User: How does a nanobody grip a surface where hydrophobic side chains lie among charged ones? The target is a putative lipoprotein from an unclassified Variovorax.

Target sequence: MKKLFAIALTALAVAGCVAPRPTVAVKTKFDPAEHAAYLAKGSTKVTGQAFLRQQGGGTVTCAGARAVLLPATAYFRESTDLLVKGSTVDNKDNKPGPAYSGLLRETRCDAQGNFEFEGVPAGRYIVMSEVSWVIASSRQGGLVRREVNVVEGGSNRFLLSDADR

Starting nanobody: QVQLQESGGGLVQAGGSLRLSCAASGTISGLSVFGWYRQAPGKERELVASILFSIGTNYADSVKGRFTISRDNAKNTVYLQMNSLKPEDTAVYYCAVDNYPGSGSADDYDYWGQGTQVTVSS

Predicted starting complex, target first:
Amino acid sequence: MKKLFAIALTALAVAGCVAPRPTVAVKTKFDPAEHAAYLAKGSTKVTGQAFLRQQGGGTVTCAGARAVLLPATAYFRESTDLLVKGSTVDNKDNKPGPAYSGLLRETRCDAQGNFEFEGVPAGRYIVMSEVSWVIASSRQGGLVRREVNVVEGGSNRFLLSDADR
Amino acid sequence: QVQLQESGGGLVQAGGSLRLSCAASGTISGLSVFGWYRQAPGKERELVASILFSIGTNYADSVKGRFTISRDNAKNTVYLQMNSLKPEDTAVYYCAVDNYPGSGSADDYDYWGQGTQVTVSS
């Protein structure tokens, strides 16, 4: 409507008109074979806590927030980097598809800021969450992200803190 | 499938404030990004603000310090608090969801609401 009418008007200046805000494509192609092992049933529990320190010295956890676990592949390293930058992303022809929805594991941090994922196969993962609080109507805190190695039979407890911002 | 419903637009004098709301329904990925976009007459649609989770915010330079995006994860509702409004902020404002990455739903990035008009008079 307005955009089409404006495009028709600005069609006279399309070569010189303001370009749409660029989208950023994920350059790494999603490879199903590389990700297949991450969909397997694992026996490992992955646990942890996320927290940040306030300027006044207090500590806030991720209590009530989402926590996610993703394969630490080149694809997800690149795609999560673009997400945290706030980029407008074009990934339509490069999405994993419904058969791979299990690559994203989700949970919530409990009241103490602990998160837990069950049935995780061994491998390398990206853990992401957030810690936030409100001071004088201003939201403070940040995203936390850490690449971790999940080992069968090992301790798979990971802390995310100020260093993981 | 995601449905978005904006509210809170209207007419306001320069220097005034408005609060836009966007209620989302349907399946929202754990890594979805909500955004507010705007389109003024004769201009291309532009990003105003975006949010990942409830804290991963990004703003257009033209609105930094004046606009605040926030998200209520319990309700999947996203807000845009617009303060110190200028005539240049006049536009249709759209809520959008990018369900990237990790979306299990085929081709569901770029869900958009119908838009809400914001008009700032001088």
């Amino acid at each position: 409507m307005k955009k089409l009418f404006a495009i028709a008007l600005t069609a006279l200046a399309v070569a010189g008109c303001v370009a749409p805000r660029p989208t950023v494509a994920v350059k790494t192609k999603f490879d199903p074979a590389e990700h297949a092992a991450y969909l397997a049933k694992g026996s490992t529990k992955v646990t942890g806590q996320a927290f940040l320190r306030q300027q006044g010295g207090g500590t806030v956890t991720c209590a009530g927030a989402r926590a996610v676990l993703l394969p630490a592949t080149a694809y997800f390293r690149e795609s999560t980097d673009l997400l945290v930058k706030g980029s407008t992303v074009d990934n339509k022809d490069n999405k994993p598809g419904p058969a791979y929805s299990g690559l994203l594991r989700e949970t919530r941090c409990d009241a103490q800021g602990n998160f837990e994922f069950e049935g995780v196969p061994a491998g390398r993962y990206i853990v992401m969450s957030e810690v936030s609080w409100v001071i004088a109507s201003s939201r403070q805190g940040g995203l936390v992200r850490r690449e971790v190695n999940v080992v069968e039979g090992g301790s798979n407890r990971f802390l995310l803190s100020d260093a993981d911002r | 499938q995601v449905q978005l419903q904006e509210s809170g637009g209207g007419l306001v004098q320069a220097g005034g404030s408005l609060r836009l709301s966007c209620a989302a329904s349907g399946t929202i990925s754990g890594l979805s990004v909500f955004g507010w976009y705007r389109q003024a007459p004769g201009k291309e649609r532009e990003l105003v603000a975006s949010i990942l989770f409830s804290i991963g915010t990004n703003y257009a330079d033209s609105v930094k310090g004046r606009f605040t995006i926030s998200r209520d994860n319990a309700k999947n509702t996203v807000y845009l608090q617009m303060n110190s409004l200028k005539p240049e902020d006049t536009a249709v404002y759209y809520c959008a969801v990018d369900n990237y990455p990790g979306s299990g739903s085929a081709d569901d990035y770029d869900y958009w609401g119908q838009g809400t008009q914001v008009t700032v008079s001088s």

Expert: It has to cover nonpolar patches without stranding the polar groups beside them. Here target V68, L70, L83 and L104 share a face with R66, E106 and E130, and with a loop carrying D90, K92 and K95. Every structure and verdict that follows is computed, not measured. Numbering runs sequentially along each chain, not by an antibody scheme, and the parent is the best design so far.

User: The first trial is I55V, in CDR2. The isoleucine lies against target E130, S132, R139 through G142, and L143, with a backbone hydrogen bond to E130.

Expert: It scores above the start and becomes the parent. The pose shifts, and valine keeps the bond and most of the packing, giving up target Q140 and G141. A shorter branched side chain may seat more easily here.

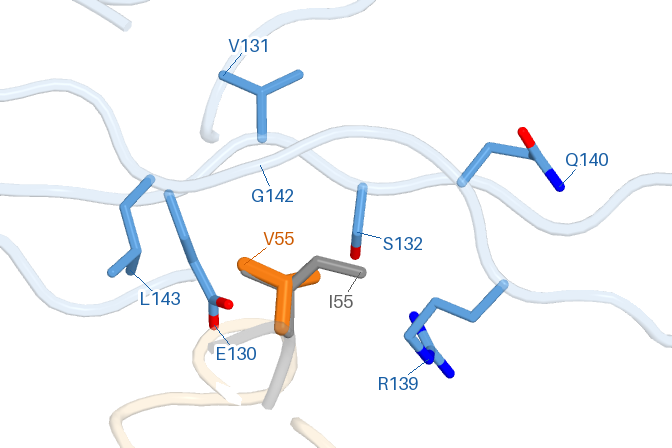
I55V beside target E130, S132, R139 and L143, with the old side chain gray, the new one orange and target residues blue. Only one of the repeated predictions is pictured each time, with dashes for its possible hydrogen bonds; the text follows the consensus of the predictions, so the two can differ.

User: What about S50N+F53L+G104A? F53 covers target R66, V68, M128, E130 and L143, while S50 grazes target G86 and G104 brushes target V89.

Expert: The modelled interface deteriorates. In a shifted pose, L53 retains only target E130 and L143, and N50 finds no steady partner. A104 gains packing and a backbone bond with target V89, but binder L31 loses target M128. Reduced hydrophobic coverage could be the cost, though no substitution is isolated.

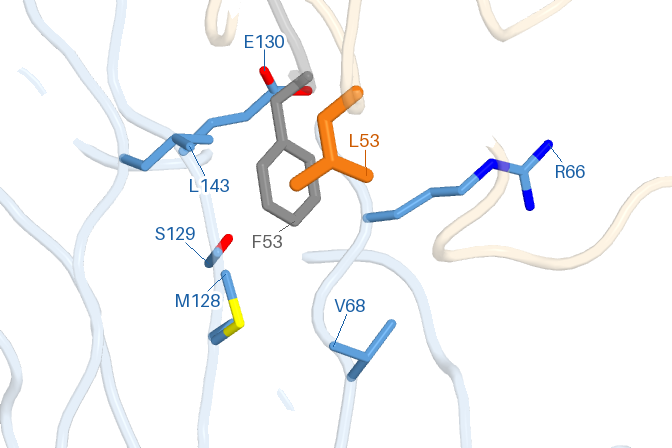
F53L near target R66, V68, M128, E130 and L143.

User: Next is P101M in CDR3, where proline rests against target F76.

Expert: This scores level with the parent, which stays. Methionine keeps target F76 and adds P96 as the pose moves, for no evident benefit.

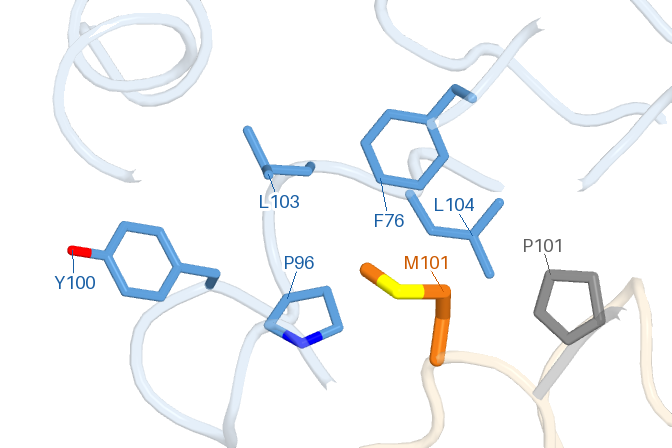
P101M near target F76 and P96, with the old binder laid onto the new pose.

User: And N99M? The asparagine has no stable contact with the target.

Expert: The score holds steady, and the substitution is not kept. Methionine only skims target K95, so this position probably contributes little directly.

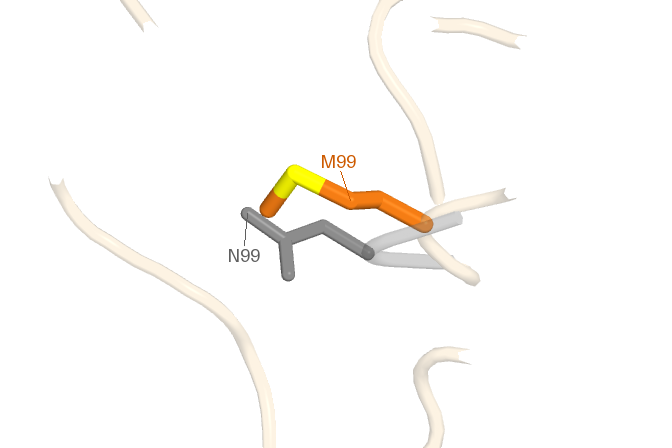
N99M, with no target residue close enough to draw.

User: Consider I28M+S50T+V55Y. I28 brushes target R66 and E106, S50 grazes target G86, and V55 sits among target E130, S132, R139, G142 and L143.

Expert: It scores below the parent. The pose shifts, and tyrosine hydrogen-bonds to the backbone of target G141 but leaves S132 and L143. M28 and T50 offer little. The ring may be too bulky for this spot, although the other substitutions could share the blame.

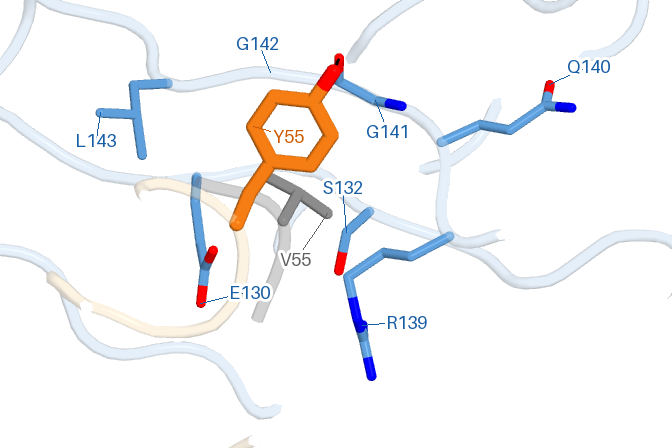
V55Y among target E130, R139, G141 and L143.

User: How does S29R+G30S+Y100I fare? S29 lightly touches target R66, L104 and E106, and G30 bonds through its backbone to target E106. Binder Y100 leans on target K95 and P98.

Expert: The modelled interface is essentially unchanged, so the parent remains. R29 forms a salt bridge with target E106, S30 adds a hydrogen bond to it, and I100 moves to target L83. The new polar bonds may only repay the cost of shedding water, or the substitutions may offset each other.

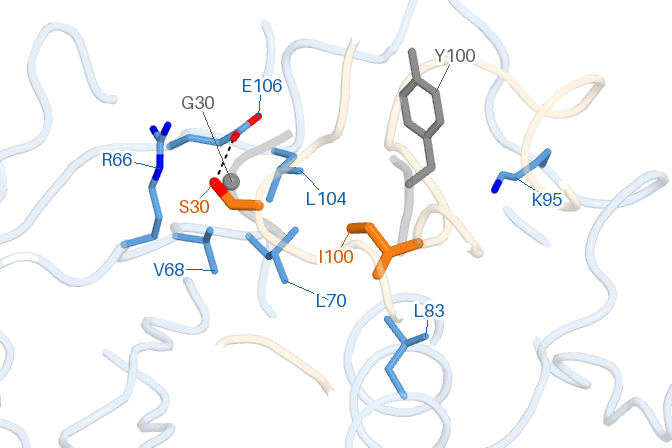
Y100I and G30S near target L83, K95, R66 and E106.

User: Then comes G30P+S103A+D108S. G30 has its bond to target E106, and S103 skims target L83 and V89. D108 bonds to the backbone of target N91 and K92 and to K95, close to target D90.

Expert: The modelled interface improves, and all three carry forward. In a shifted pose, proline trades the backbone bond for packing against target V68, L104 and E106. S108 keeps the bond to target K95 and adds one to V89, while A103 has no steady contact. Both covering nonpolar surface and removing a negative charge near target D90 plausibly help.

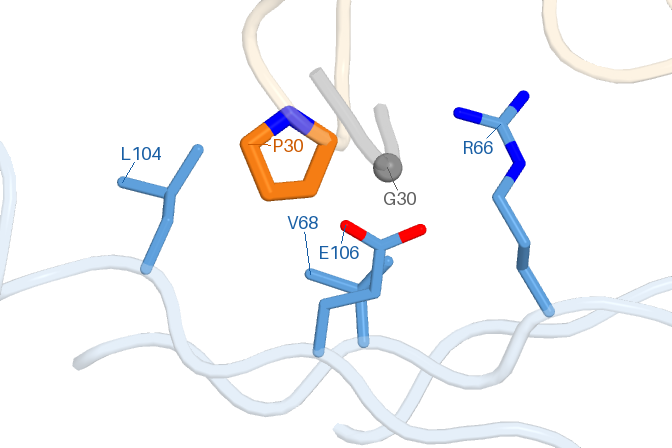
G30P beside target R66, V68, L104 and E106.

User: What of L31Q+Y100F+S105T? L31 nestles among target V68, L70, L104 and M128. Binder Y100 and S105 have no steady contacts in this parent.

Expert: This scores far below the parent. Glutamine keeps only target L70, while F100 reaches target P96 and T105 target T23. Placing a polar amide in a hydrophobic patch is the likeliest cause, though it is not tested alone.

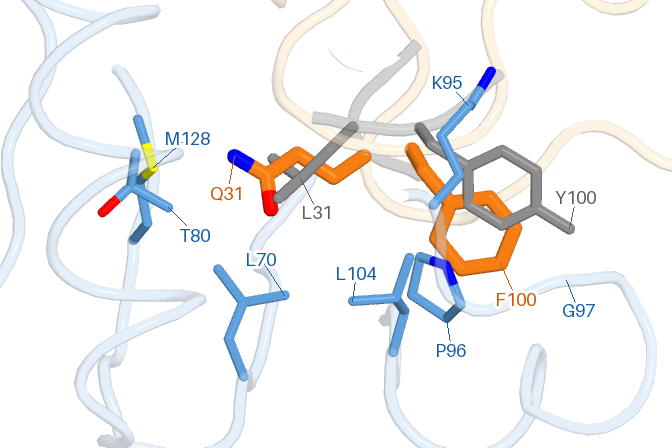
Y100F and L31Q near target P96, L70, L104 and M128.

User: Now F53L+D98S+S108E. F53 still spans target R66, V68, M128, E130 and L143. D98 has a salt bridge with target K95, and S108 bonds to target V89 and K95.

Expert: The modelled interface deteriorates, and the parent stands. As the pose shifts, L53 keeps only target E130, the salt bridge disappears, and E108 sits close to target D90. Losing an attraction while adding a repulsion could explain the drop, as could the reduced packing.

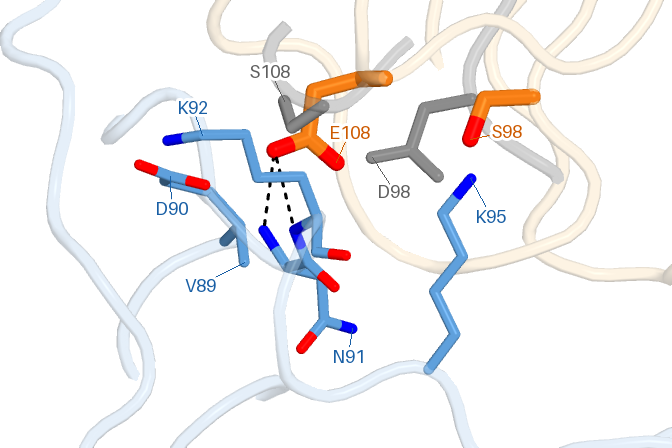
S108E and D98S by target D90, N91, K92 and K95.

User: And F53L+P101M+A103G? F53 has those same partners, and neither P101 nor A103 steadily touches the target.

Expert: It scores above the parent and replaces it. M101 fits against target L70, F76 and L83, and G103 makes a backbone-to-backbone bond with target V89. Binder D98 and Y100 gain bonds to target N91, while L53 holds only target R66 and E130. P101M alone made no difference in an earlier parent, and F53L appeared in sets that lost ground, so the gain may depend on CDR3 settling as a unit.

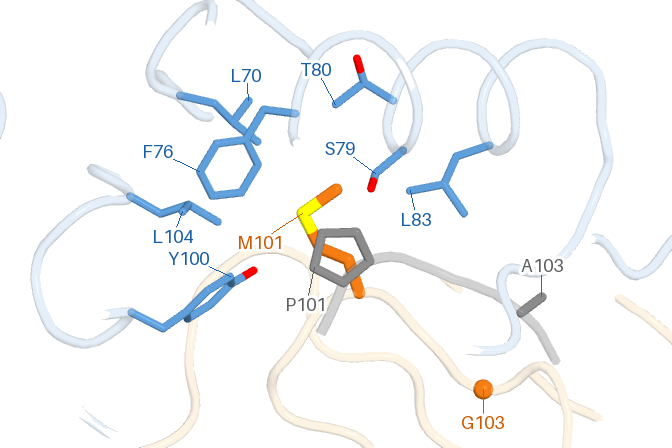
P101M and A103G near target L70, F76 and L83.

User: What does G103T do by itself? The glycine's contact is that backbone bond to target V89.

Expert: The modelled interface deteriorates sharply. Threonine keeps the bond and adds another to target V89, yet binder M101 loses target L70, S105 loses target D90, and N73 loses target R66. A branched side chain probably distorts the loop, costing more than the extra bond returns.

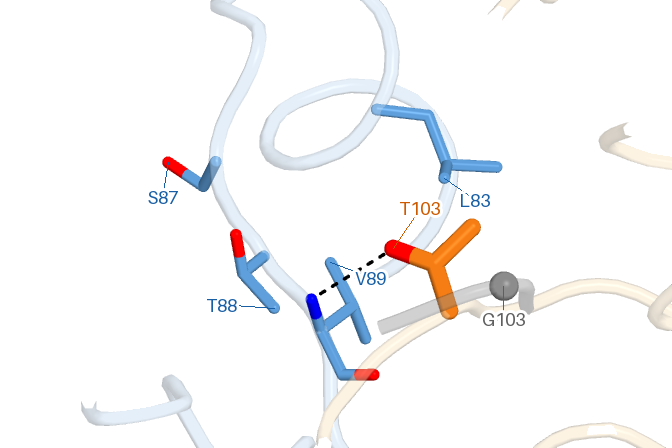
G103T beside target L83, T88 and V89.

User: Next is G103A+D107E+S108D. G103 bonds to target V89, D107 and S108 lie against target K92, and S108 also bonds to target K95.

Expert: The result is below the parent. A103 and E107 preserve their contacts, and D108 gains bonds to the backbone of target N91 and K92 but sits near D90. Binder D98 loses target N91, M101 loses target L70, and S105 loses target D90. Charge repulsion, a less pliable loop, or both may be responsible.

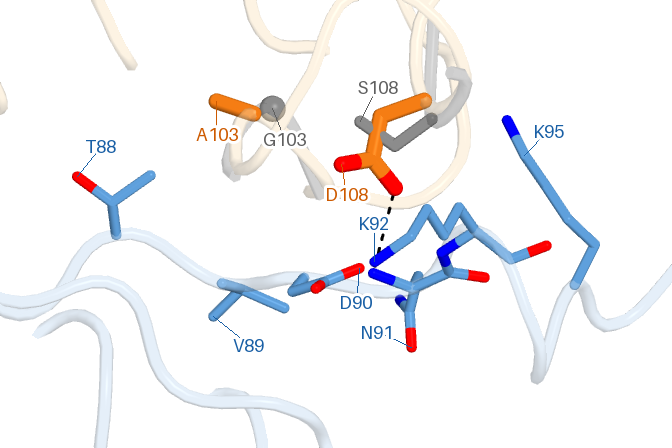
S108D and G103A by target V89, D90, K92 and K95.

User: How about N99M+G103A+S108D? N99 grazes the target's Y100, G103 bonds to target V89, and S108 meets target K92 and K95.

Expert: This falls far below the parent. M99 has no steady contact, and D108 again neighbours target D90. Binder N73 and D98 lose their bonds to target R66 and N91, and the two chains' Y100 residues part. The contacts do not clearly explain why this drop is steeper.

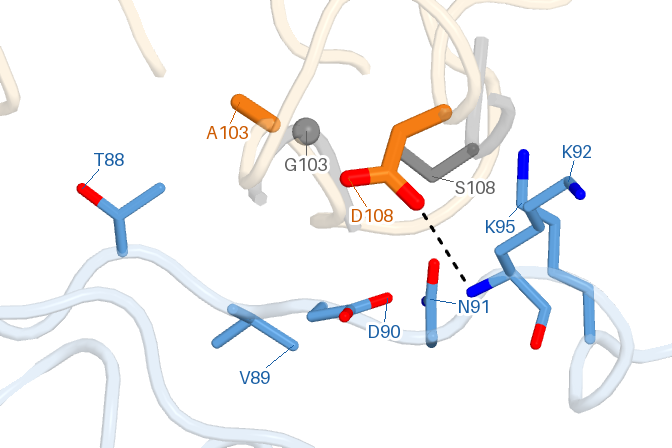
S108D and G103A near target V89, D90, N91 and K95.

User: And N99Q+G103S+S108D, at the same positions with the same starting contacts?

Expert: The modelled interface deteriorates. Q99 finds no partner, S103 keeps the bond to target V89, and D108 approaches target D90. Binder D98, M101 and S105 lose target N91, L70 and D90 respectively. These aspartate trials all replace G103 too, so the two effects cannot be separated.

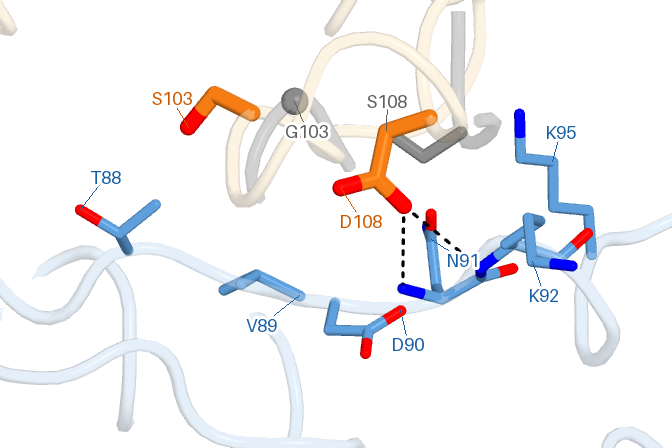
S108D and G103S alongside target V89, D90, K92 and K95.

User: What about D107E alone, where aspartate rests against target K92?

Expert: It scores about even with the parent and is not adopted. Glutamate keeps the charge and the contact, suggesting that either length suits this spot.

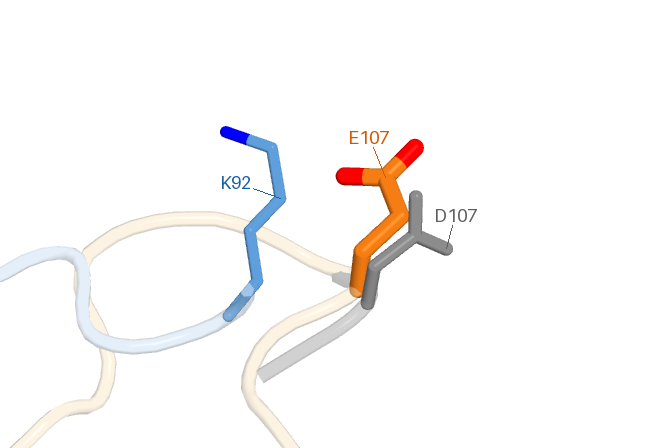
D107E next to target K92.

User: And P30G? The proline sits against target V68, L104 and E106.

Expert: The score drops far below the parent's. Glycine regains the backbone bond to target E106 but gives up the packing, and binder V55, N73 and D98 lose contacts with target L143, R66 and N91. This lone reversal shows that proline matters, probably by covering the hydrophobic patch and stiffening CDR1.

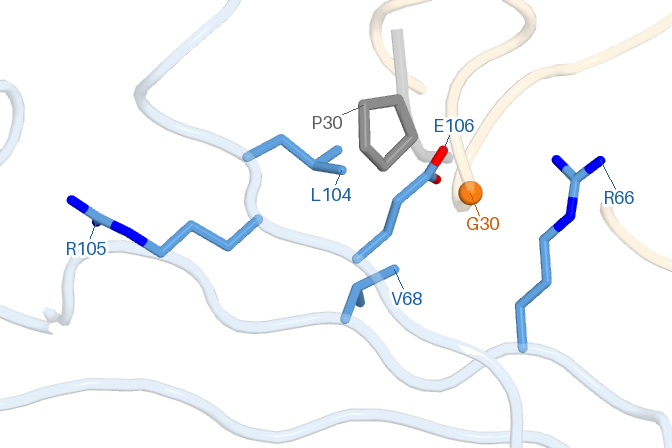
P30G beside target V68, L104 and E106.

User: Which design is best overall, and what does this target want?

Expert: The best carries G30P+F53L+I55V+P101M+S103G+D108S. It scores far above the start, with a confidently predicted interface.

Final sequence: QVQLQESGGGLVQAGGSLRLSCAASGTISPLSVFGWYRQAPGKERELVASILLSVGTNYADSVKGRFTISRDNAKNTVYLQMNSLKPEDTAVYYCAVDNYMGGGSADSYDYWGQGTQVTVSS

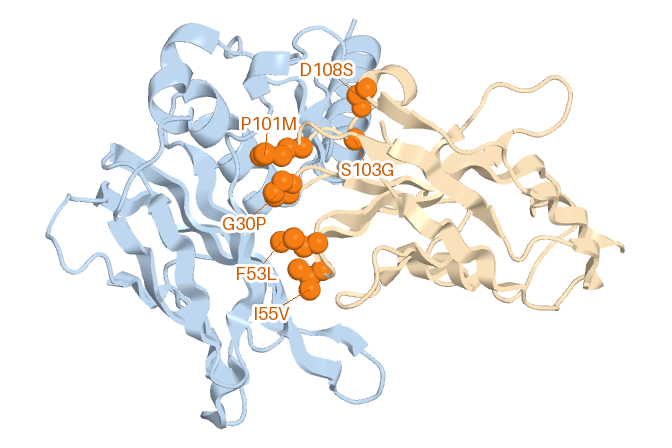
The whole final complex, with the target pale blue, the binder pale orange and side chains that differ from the start as orange spheres.

The predictions favor proline at binder position 30 and leucine at 31, covering target V68, L70 and L104. In CDR2, they favor a compact valine at 55, which joins S54 in bonding to target E130. Leucine at 53 is tolerated but never shown to help by itself.

In CDR3, they favor methionine at 101, against target L70, F76 and L83, together with glycine at 103, whose backbone pairs with target V89. Binder D98 and D110 supply negative charge to target K95, while a small neutral serine suits 108, and either acid serves at 107.

They disfavor glycine at 30 and threonine at 103. Less certainly, they warn against a polar residue at 31, a large ring at 55, and an acid at 108 near target D90. An added hydrogen bond is a poor trade in these models when it costs hydrophobic packing.